The target is a conserved prokaryal protein from Sulfolobus acidocaldarius.

Target sequence: MAQLEAKEIEILRLLSTLYKQLHKEATRELGNELLPLDVGILNAISKGVNSPVKLAHTFGVSKSAITYAVDRLERRGYVLRVRSERDRRAITLQITDQGKQLLKRIEELYVTLVRRKLSVLSEEELNTLLSISTKLVERNKLTPVED

Starting antibody Fv, numbered sequentially along each chain: VH: QVQLVQSGAEVKKPGASVKVSCKASGYTFTDDYMSWVRQAPGQGLEWMGVINYNGATIYAQKLQGRVTMTTDTSTSTAYMELRSLRSDDTAVYYCARWDGDGLDVWGQGTTVTVSS VL: DIQMTQSPSSLSASVGDRVTITCRASEDISDFLSWYQQKPGKAPKLLIYAGSSLATGVPSRFSGSGSGTDFTLTISSLQPEDFATYYCQQADNGYTFGQGTKLEIK

Computed backbone of the complex, before any changes:
């Protein structure tokens, strides 16, 4: 009974471990010059979350942490700043063509890494994992909390 | 004072390319962005793209794949090249400095005529 | 790209009139909007930035207001030299212009 009750926790730990492995591999392939926060911020900017205040709220980090990440992204040519003259701290951020190309390369990299990681599965196992994952995602959309 | 001087008028045939230069003076070239704006005869202003001090760009979607913007910081000069010209690319092409507030200084404009 | 729609496309007014030109963004651009004046045969001139801030050397009869999606340029007492075409431009995502408003003086 104790072994059966721990199964859900073990599945969670294994899923978390798998996610961390994929993320670490992707970060290694990008090189050590970009932090995970930098990539997340760039993606958020591309989707319209384009001010430091909004980004700090979205990522749950300090405004200074956002400033450092934006500085790194701008130095690499991935974002541009637009400043308000009324308040020099009020800025908006725009993703560059180079930033968009980076995000496309990152997406392709993640697909490649996921395929490699899943290649240890048989076709039947892969289909089962897809079915189970789909069920989990759909069930959570229908929970009373979401409604 | 702050000045942007553009290269002279050009006449091109369809399918050719044009490269317009914009020489800046009177400010630190690497402090501000350079934008390119065109205006067809009798039409409104059309933003083409912007380039920063690192050579990073944002191009207008309509021109993606046909336009290249570059800078030469040693000469304080920005360049805009438009390829595969069509008759509807006939316009006055402006460079303009984005100083963080707006396009506050404009070049004199370069007329590009594409005649078939 | 964010679409900018100006209203009206053209208007005629008399010297001394109060003139209002509007600009509407397809999405919230905060106050990242500028206004430009262009006279025939000339490069545009910056009038207003950040929605409401007057550019250097611009007469105080020009004013800008608004934020979010709706912006207004007002000329409080029209002068003969204000005959021009006026453009708004957003700088929140890209740098797109409105289609312009031609102001003719009677």
């Amino acid at each position: 009974m104790a072994q059966l009750e721990a199964k859900e926790i073990e599945i969670l730990r294994l899923l978390s471990t798998l996610y961390k492995q994929l993320h670490k591999e992707a970060t290694r392939e990008l090189g050590n010059e970009l932090l995970p926060l930098d990539v997340g911020i760039l993606n958020a900017i591309s989707k319209g979350v384009n001010s430091p205040v909004k980004l700090a709220h979205t990522f749950g980090v300090s405004k200074s942490a956002i400033t450092y990440a934006v500085d790194r992204l701008e130095r690499r040519g991935y974002v541009l700043r637009v400043r308000s003259e009324r308040d020099r701290r009020a800025i908006t951020l725009q993703i560059t063509d180079q930033g968009k190309q980076l995000l496309k390369r990152i997406e392709e990299l993640y697909v490649t890494l996921v395929r490699r990681k899943l290649s240890v599965l048989s076709e039947e196992e892969l289909n089962t994992l897809l079915s189970i994952s789909t069920k989990l995602v759909e069930r959570n959309k229908l929970t009373p909390v979401e409604d | 004072q702050v000045q942007l001087v553009q290269s002279g008028a050009e006449v091109k045939k369809p399918g050719a390319s044009v490269k317009v230069s914009c020489k800046a003076s009177g400010y630190t070239f690497t402090d501000d962005y350079m934008s390119w704006v065109r205006q067809a005869p009798g039409q409104g202003l059309e933003w083409m793209g912007v380039i920063n001090y690192n050579g990073a760009t944002i191009y207008a979607q309509k021109l993606q794949g046909r336009v290249t913007m570059t800078t030469d910081t040693s000469t304080s000069t920005a360049y805009m090249e438009l390829r595969s010209l069509r008759s509807d690319d006939t316009a006055v092409y402006y460079c303009a400095r984005w100083d963080g507030d707006g396009l506050d200084v404009w070049g004199q404009g370069t007329t590009v005529t594409v005649s078939s | 790209d964010i679409q900018m729609t100006q209203s009206p496309s053209s208007l005629s007014a008399s010297v001394g009139d109060r003139v209002t030109i509007t600009c509407r963004a397809s999405e919230d651009i905060s106050d990242f909007l500028s206004w430009y004046q262009q006279k025939p045969g000339k490069a545009p001139k910056l009038l207003i930035y950040a929605g409401s801030s007057l550019a250097t050397g611009v007469p105080s009869r020009f004013s800008g207001s608004g934020s979010g999606t709706d912006f207004t340029l007002t000329i409080s007492s029209l002068q003969p030299e204000d005959f021009a075409t006026y453009y708004c431009q957003q700088a929140d995502n890209g740098y797109t212009f409105g289609q312009g408003t031609k102001l003719e003086i009677k």

All structures and binding changes here are computational predictions, not observations.

## Design 1

The model says heavy-chain Y33→S / light-chain A50→M weakens the starting design's interface, so the start remains the incumbent. Y33, in CDR-H1, rests against target L80 and R81 and hydrogen-bonds to E74 and the R81 backbone, while A50 has no steady contact. The variant cannot be placed reliably, but serine is probably too short to replace the ring.

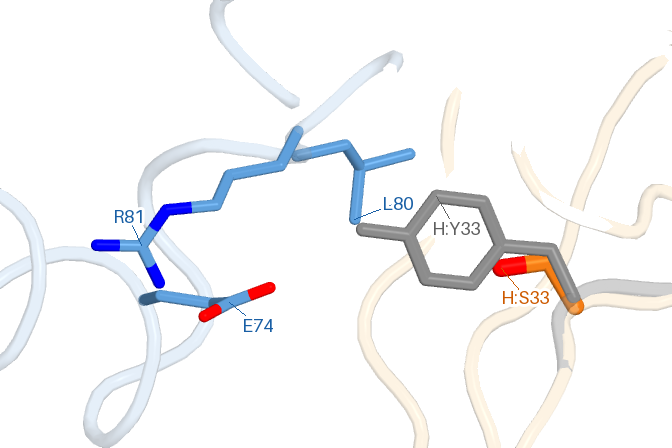
Heavy-chain Y33→S, overlaid on the earlier pose, near target E74, L80 and R81, with the old side chain gray, the new orange and the target blue. Only one of the repeated predictions is pictured each time, with dashes for its possible hydrogen bonds; the text counts only contacts that most of the models share.

## Design 2

In the heavy-chain T57→H / light-chain Y49→H variant, predicted recognition is better, and it becomes the incumbent. In CDR-H2, H57 keeps threonine's backbone bonds to target D97 and Q98 and its side-chain bond to Q98. It trades the side-chain bond to D97 for packing against both residues.

Heavy-chain G55 and Q64 gain hydrogen bonds to target Q98 and D97 respectively, while heavy-chain A56 leaves target T96. Framework position 49 makes no steady contact either way, so the flat, polar ring of H57 is the likelier contributor.

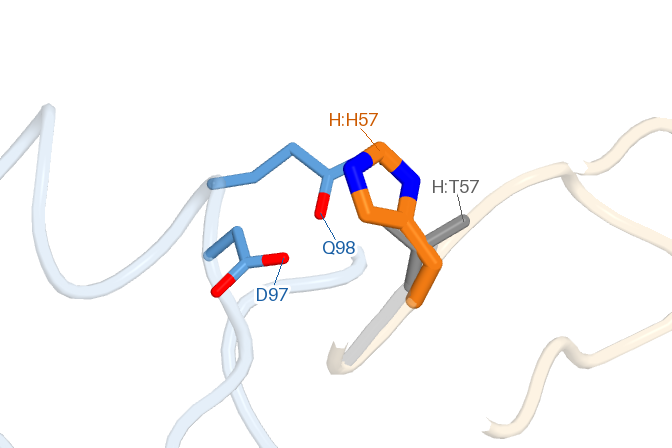
Heavy-chain T57→H with target D97 and Q98.

## Design 3

Given heavy-chain Y33→T / light-chain A50→S, predicted binding drops below the incumbent's. T33 only grazes target L80 and loses R81, suggesting insufficient reach, and S50 stays off the interface. Heavy-chain G100 also loses its backbone bond to target R83, and light-chain F32 leaves target A90 and I91.

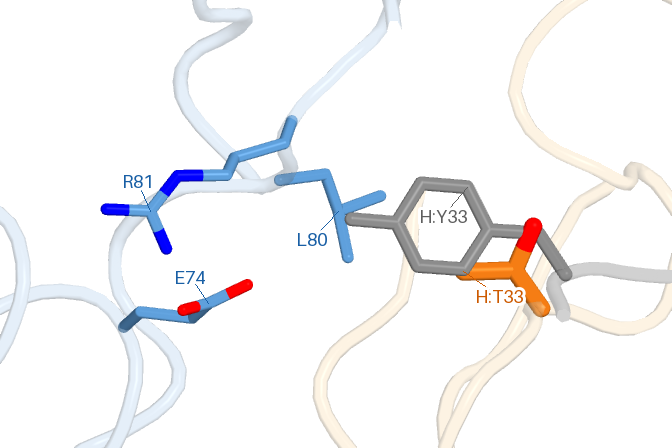
Heavy-chain Y33→T with target E74, L80 and R81.

## Design 4

Heavy-chain Y59→R / light-chain F32→Y gives predicted affinity about level with the incumbent, which stays. R59 keeps the backbone bond to target D97 and adds a salt bridge. In CDR-L1, Y32 exchanges target A90 and I91 for V82 and R83, still lies against T92, and bonds to its backbone.

However, heavy-chain N52 leaves target L80, and heavy-chain Q64 loses its bond to target D97. Gains and losses may cancel.

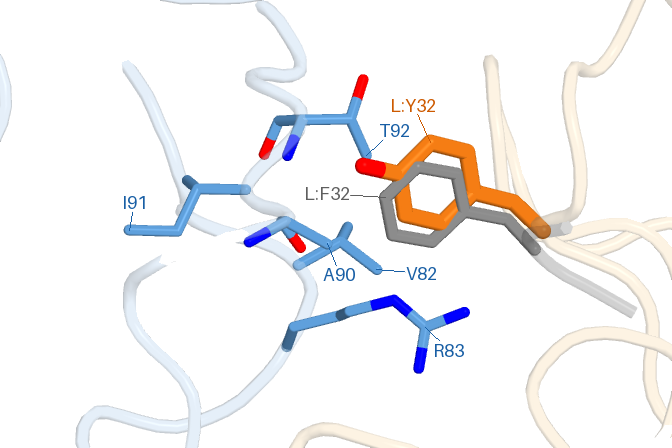
Light-chain F32→Y with target V82, R83, A90, I91 and T92.

## Design 5

Introducing light-chain D92→S / Y95→W improves predicted binding, making this the incumbent. Both edits lie in CDR-L3. S92 gives up aspartate's hydrogen bonds to target N50 and T92 for a backbone bond to Q94, and light-chain F32 leaves target A90.

W95 meets target V82 and Q94, as tyrosine does. Its larger ring may cover this strand surface more fully, but the two edits cannot be separated.

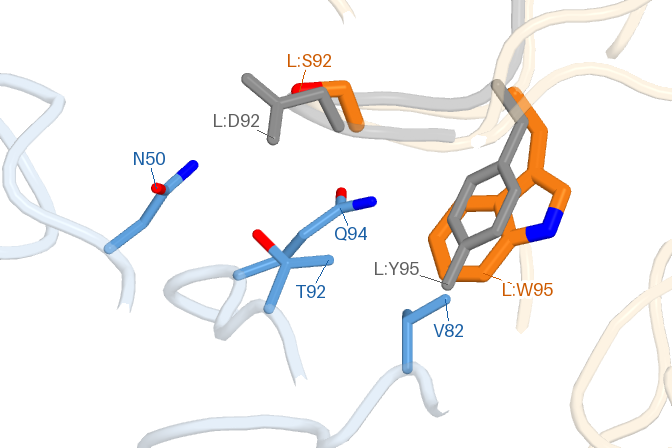
Light-chain D92→S / Y95→W with target N50, V82, T92 and Q94.

## Design 6

Modeling suggests that with heavy-chain M34→L / light-chain W95→Y, the binder loses affinity relative to the incumbent. Position 95 retains target V82 and Q94, and position 34 has no steady contact, so the contacts do not explain the loss. It fits a preference for tryptophan, though L34 could act indirectly.

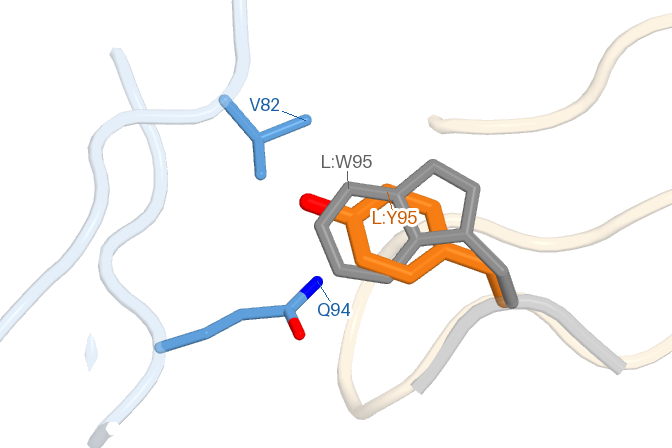
Light-chain W95→Y with target V82 and Q94.

## Design 7

The model says heavy-chain N52→V / A56→Y greatly weakens the interface, and the incumbent stands. In its CDR-H2, N52 touches target L80 and A56 sits against the loop residue G77. The variant has no dependable bound structure. Glycine lets a partner approach the backbone closely, so tyrosine may simply not fit.

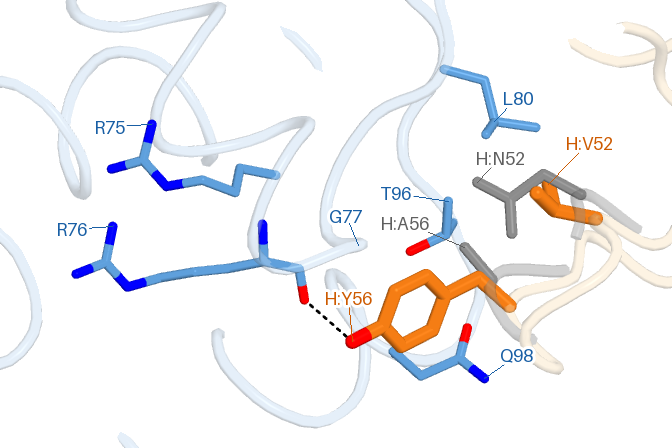
Heavy-chain N52→V / A56→Y with target R75, R76, G77, L80, T96 and Q98.

## Design 8

With heavy-chain Y33→N / light-chain G94→R, predicted recognition is far poorer than the incumbent's. The edits remove the ring against target L80 and R81 and put a long, charged side chain where the binder's backbone bonds to target Q94. Either could be disruptive, and the modeled placement is too uncertain to tell.

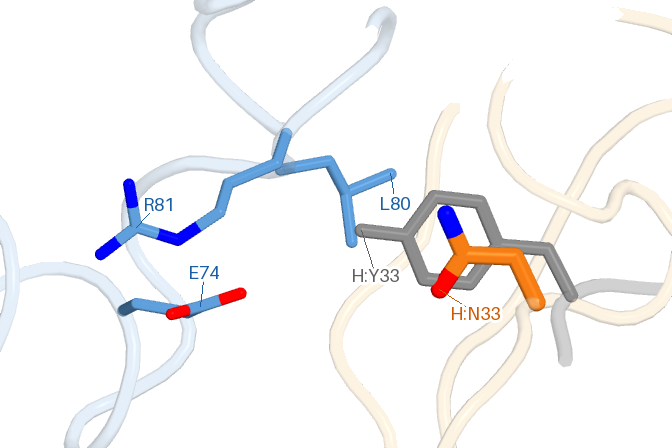
Heavy-chain Y33→N with target E74, L80 and R81.

## Design 9

Given heavy-chain A56→W / I58→V, predicted binding falls far below the incumbent's. I58 normally nestles among target L80, Q94, I95 and T96. Valine may underfill that site while tryptophan crowds target G77, though no trustworthy structure emerges to support either idea.

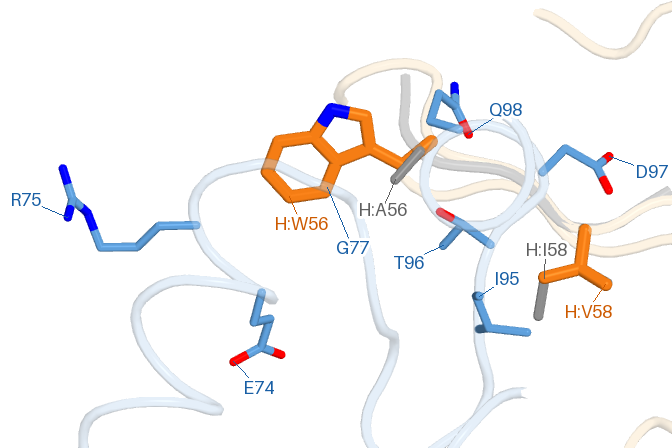
Heavy-chain A56→W / I58→V with target E74, R75, G77, I95, T96, D97 and Q98.

## Design 10

Heavy-chain D32→S / light-chain S92→Y brings a predicted affinity gain and becomes the incumbent. Y92 keeps the backbone bond to target Q94, lies against N50 and T92, and hydrogen-bonds to N50 and through its backbone to T92. Tyrosine appears to suit this polar patch by offering both surface and hydrogen bonding.

The gain comes despite heavy-chain N52 leaving target L80 and heavy-chain I58 leaving target Q94. Heavy-chain position 32 has no steady contact, although removing its charge could contribute.

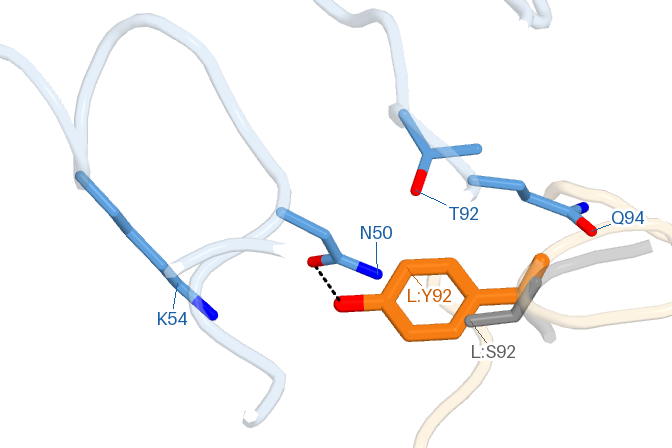
Light-chain S92→Y with target N50, K54, T92 and Q94.

## Design 11

Introducing heavy-chain H57→T / light-chain G94→Y impairs predicted binding, so the incumbent holds. T57 restores a side-chain bond to target D97 but gives up the packing on D97 and Q98. Heavy-chain G55 loses target Q98, and heavy-chain A56 regains target T96.

Y94 keeps the backbone bond to target Q94 and adds a hydrogen bond to K100. Losing either the histidine's packing or the glycine's flexibility might outweigh that addition.

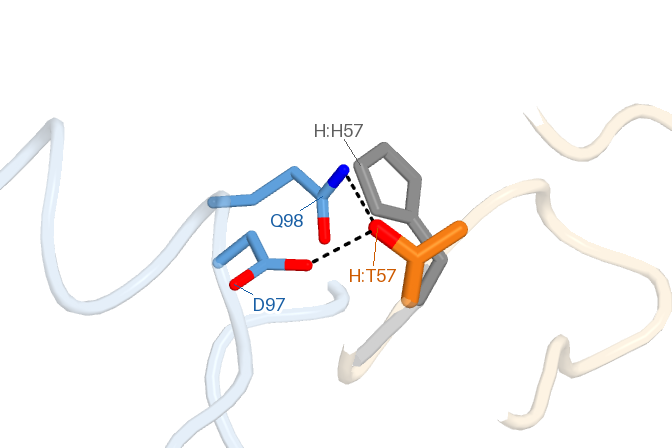
Heavy-chain H57→T with target D97 and Q98.

## Design 12

Modeling suggests that light-chain H49→K / A91→I costs affinity against the incumbent. K49 remains off the interface. I91 retains the backbone bond to target Q94 and reaches V82, but light-chain W95 loses Q94 as heavy-chain I58 regains it. The branched side chain may displace the nearby tryptophan.

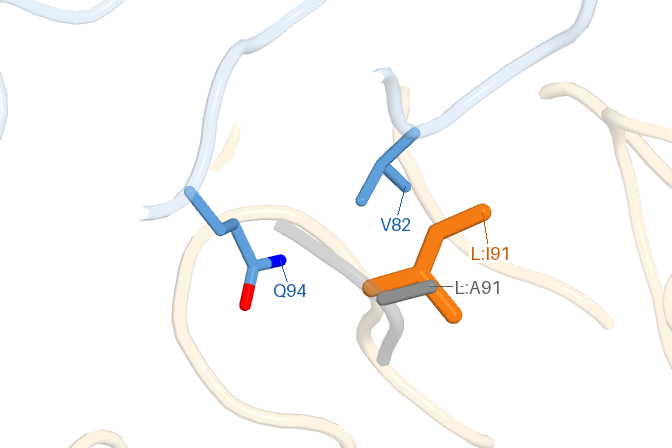
Light-chain A91→I with target V82 and Q94.

## Design 13

The model says heavy-chain D101→Q / light-chain G94→F leaves an interface much weaker than the incumbent's. In CDR-H3, D101 only brushes target R83 and S84. Q101 contacts E85 instead, and the backbone bond between heavy-chain G100 and target R83 disappears.

F94 keeps its backbone bond to target Q94 but adds nothing. Removing a negative charge near the arginine, or replacing the glycine, may unsettle these loops.

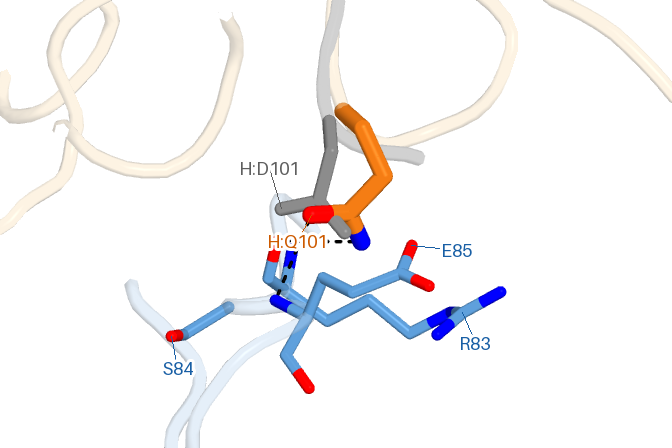
Heavy-chain D101→Q with target R83, S84 and E85.

## Design 14

In the heavy-chain A56→L / light-chain S52→Y variant, predicted recognition is much poorer than the incumbent's, and the model cannot settle on a placement. S52, in CDR-L2, has no steady contact to lose. Leucine joins tyrosine and tryptophan in suggesting little room opposite target G77, though each comes with a second edit.

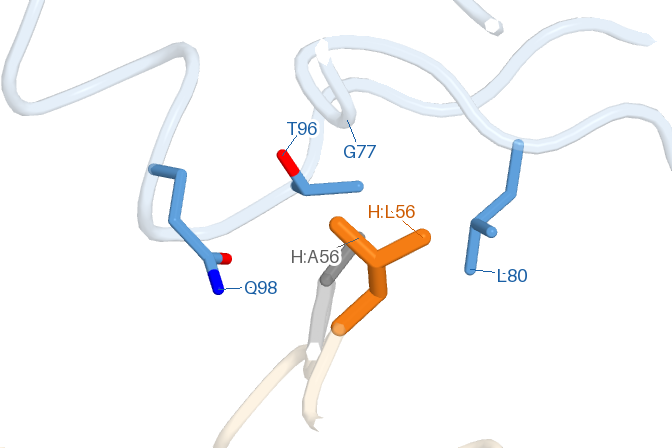
Heavy-chain A56→L with target G77, L80, T96 and Q98.

## Design 15

Given heavy-chain Y33→M / Y59→E, predicted binding drops relative to the incumbent. M33 still touches target L80 but has no hydroxyl for the R81 backbone. E59 keeps its backbone bond to target D97 and lies against it, bringing like charges together. Both changes plausibly hurt.

Heavy-chain N52 and I58 regain target L80 and Q94 respectively, while heavy-chain G100 loses its bond to target R83.

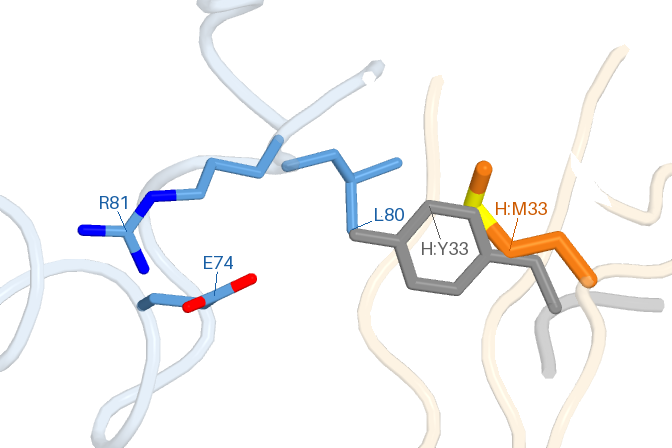
Heavy-chain Y33→M with target E74, L80 and R81.

## Design 16

Heavy-chain I58→T / light-chain N93→Y gives a predicted affinity loss against the incumbent. T58 replaces isoleucine's packing on target L80, I95 and T96 with a hydrogen bond to the I95 backbone. Where N93 only skims target Q94, Y93 bonds to the S46 backbone, and light-chain Y92 adds a backbone bond to target N50. These polar gains apparently do not repay the lost hydrophobic contact.

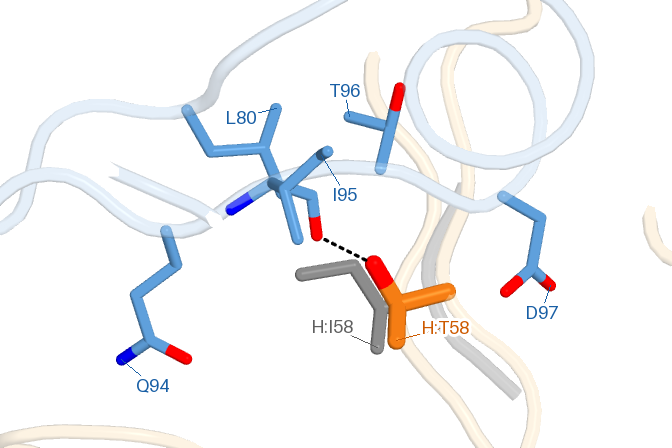
Heavy-chain I58→T with target L80, Q94, I95, T96 and D97.

## The final design and what the target wants

Design 10 is the best overall, carrying heavy-chain D32→S / T57→H and light-chain Y49→H / D92→Y / Y95→W. Its predicted binding is far better than the start's, with moderate confidence in the modeled interface.

Final sequence: VH: QVQLVQSGAEVKKPGASVKVSCKASGYTFTDSYMSWVRQAPGQGLEWMGVINYNGAHIYAQKLQGRVTMTTDTSTSTAYMELRSLRSDDTAVYYCARWDGDGLDVWGQGTTVTVSS VL: DIQMTQSPSSLSASVGDRVTITCRASEDISDFLSWYQQKPGKAPKLLIHAGSSLATGVPSRFSGSGSGTDFTLTISSLQPEDFATYYCQQAYNGWTFGQGTKLEIK

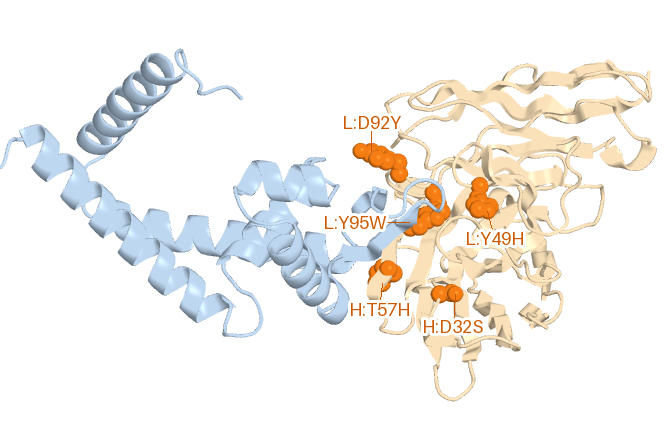
The whole final complex, with the target pale blue, the binder pale orange and side chains that differ from the start as orange spheres.

Because every design pairs two edits, individual preferences are inferences. The predictions favor aromatic and hydrophobic cover over the target's strands. Heavy-chain Y33 supplies a ring for target L80 and a hydroxyl for the R81 backbone, while heavy-chain I58 fills the space by target L80, I95 and T96. Heavy-chain W98 and light-chain F32 and W95 surround target V82.

At the polar margins, they favor rings that also hydrogen-bond: heavy-chain H57 at target D97 and Q98, and light-chain Y92 at target N50 and T92. Backbone bonds are worth preserving from CDR-H2 to target D97 and Q98, from CDR-L3 to Q94, and from heavy-chain G100 to R83.

They also favor small residues at heavy-chain 56 and light-chain 91 and 94. They argue against replacing heavy-chain Y33, shortening heavy-chain I58, neutralizing heavy-chain D101 or placing an acidic side chain beside target D97.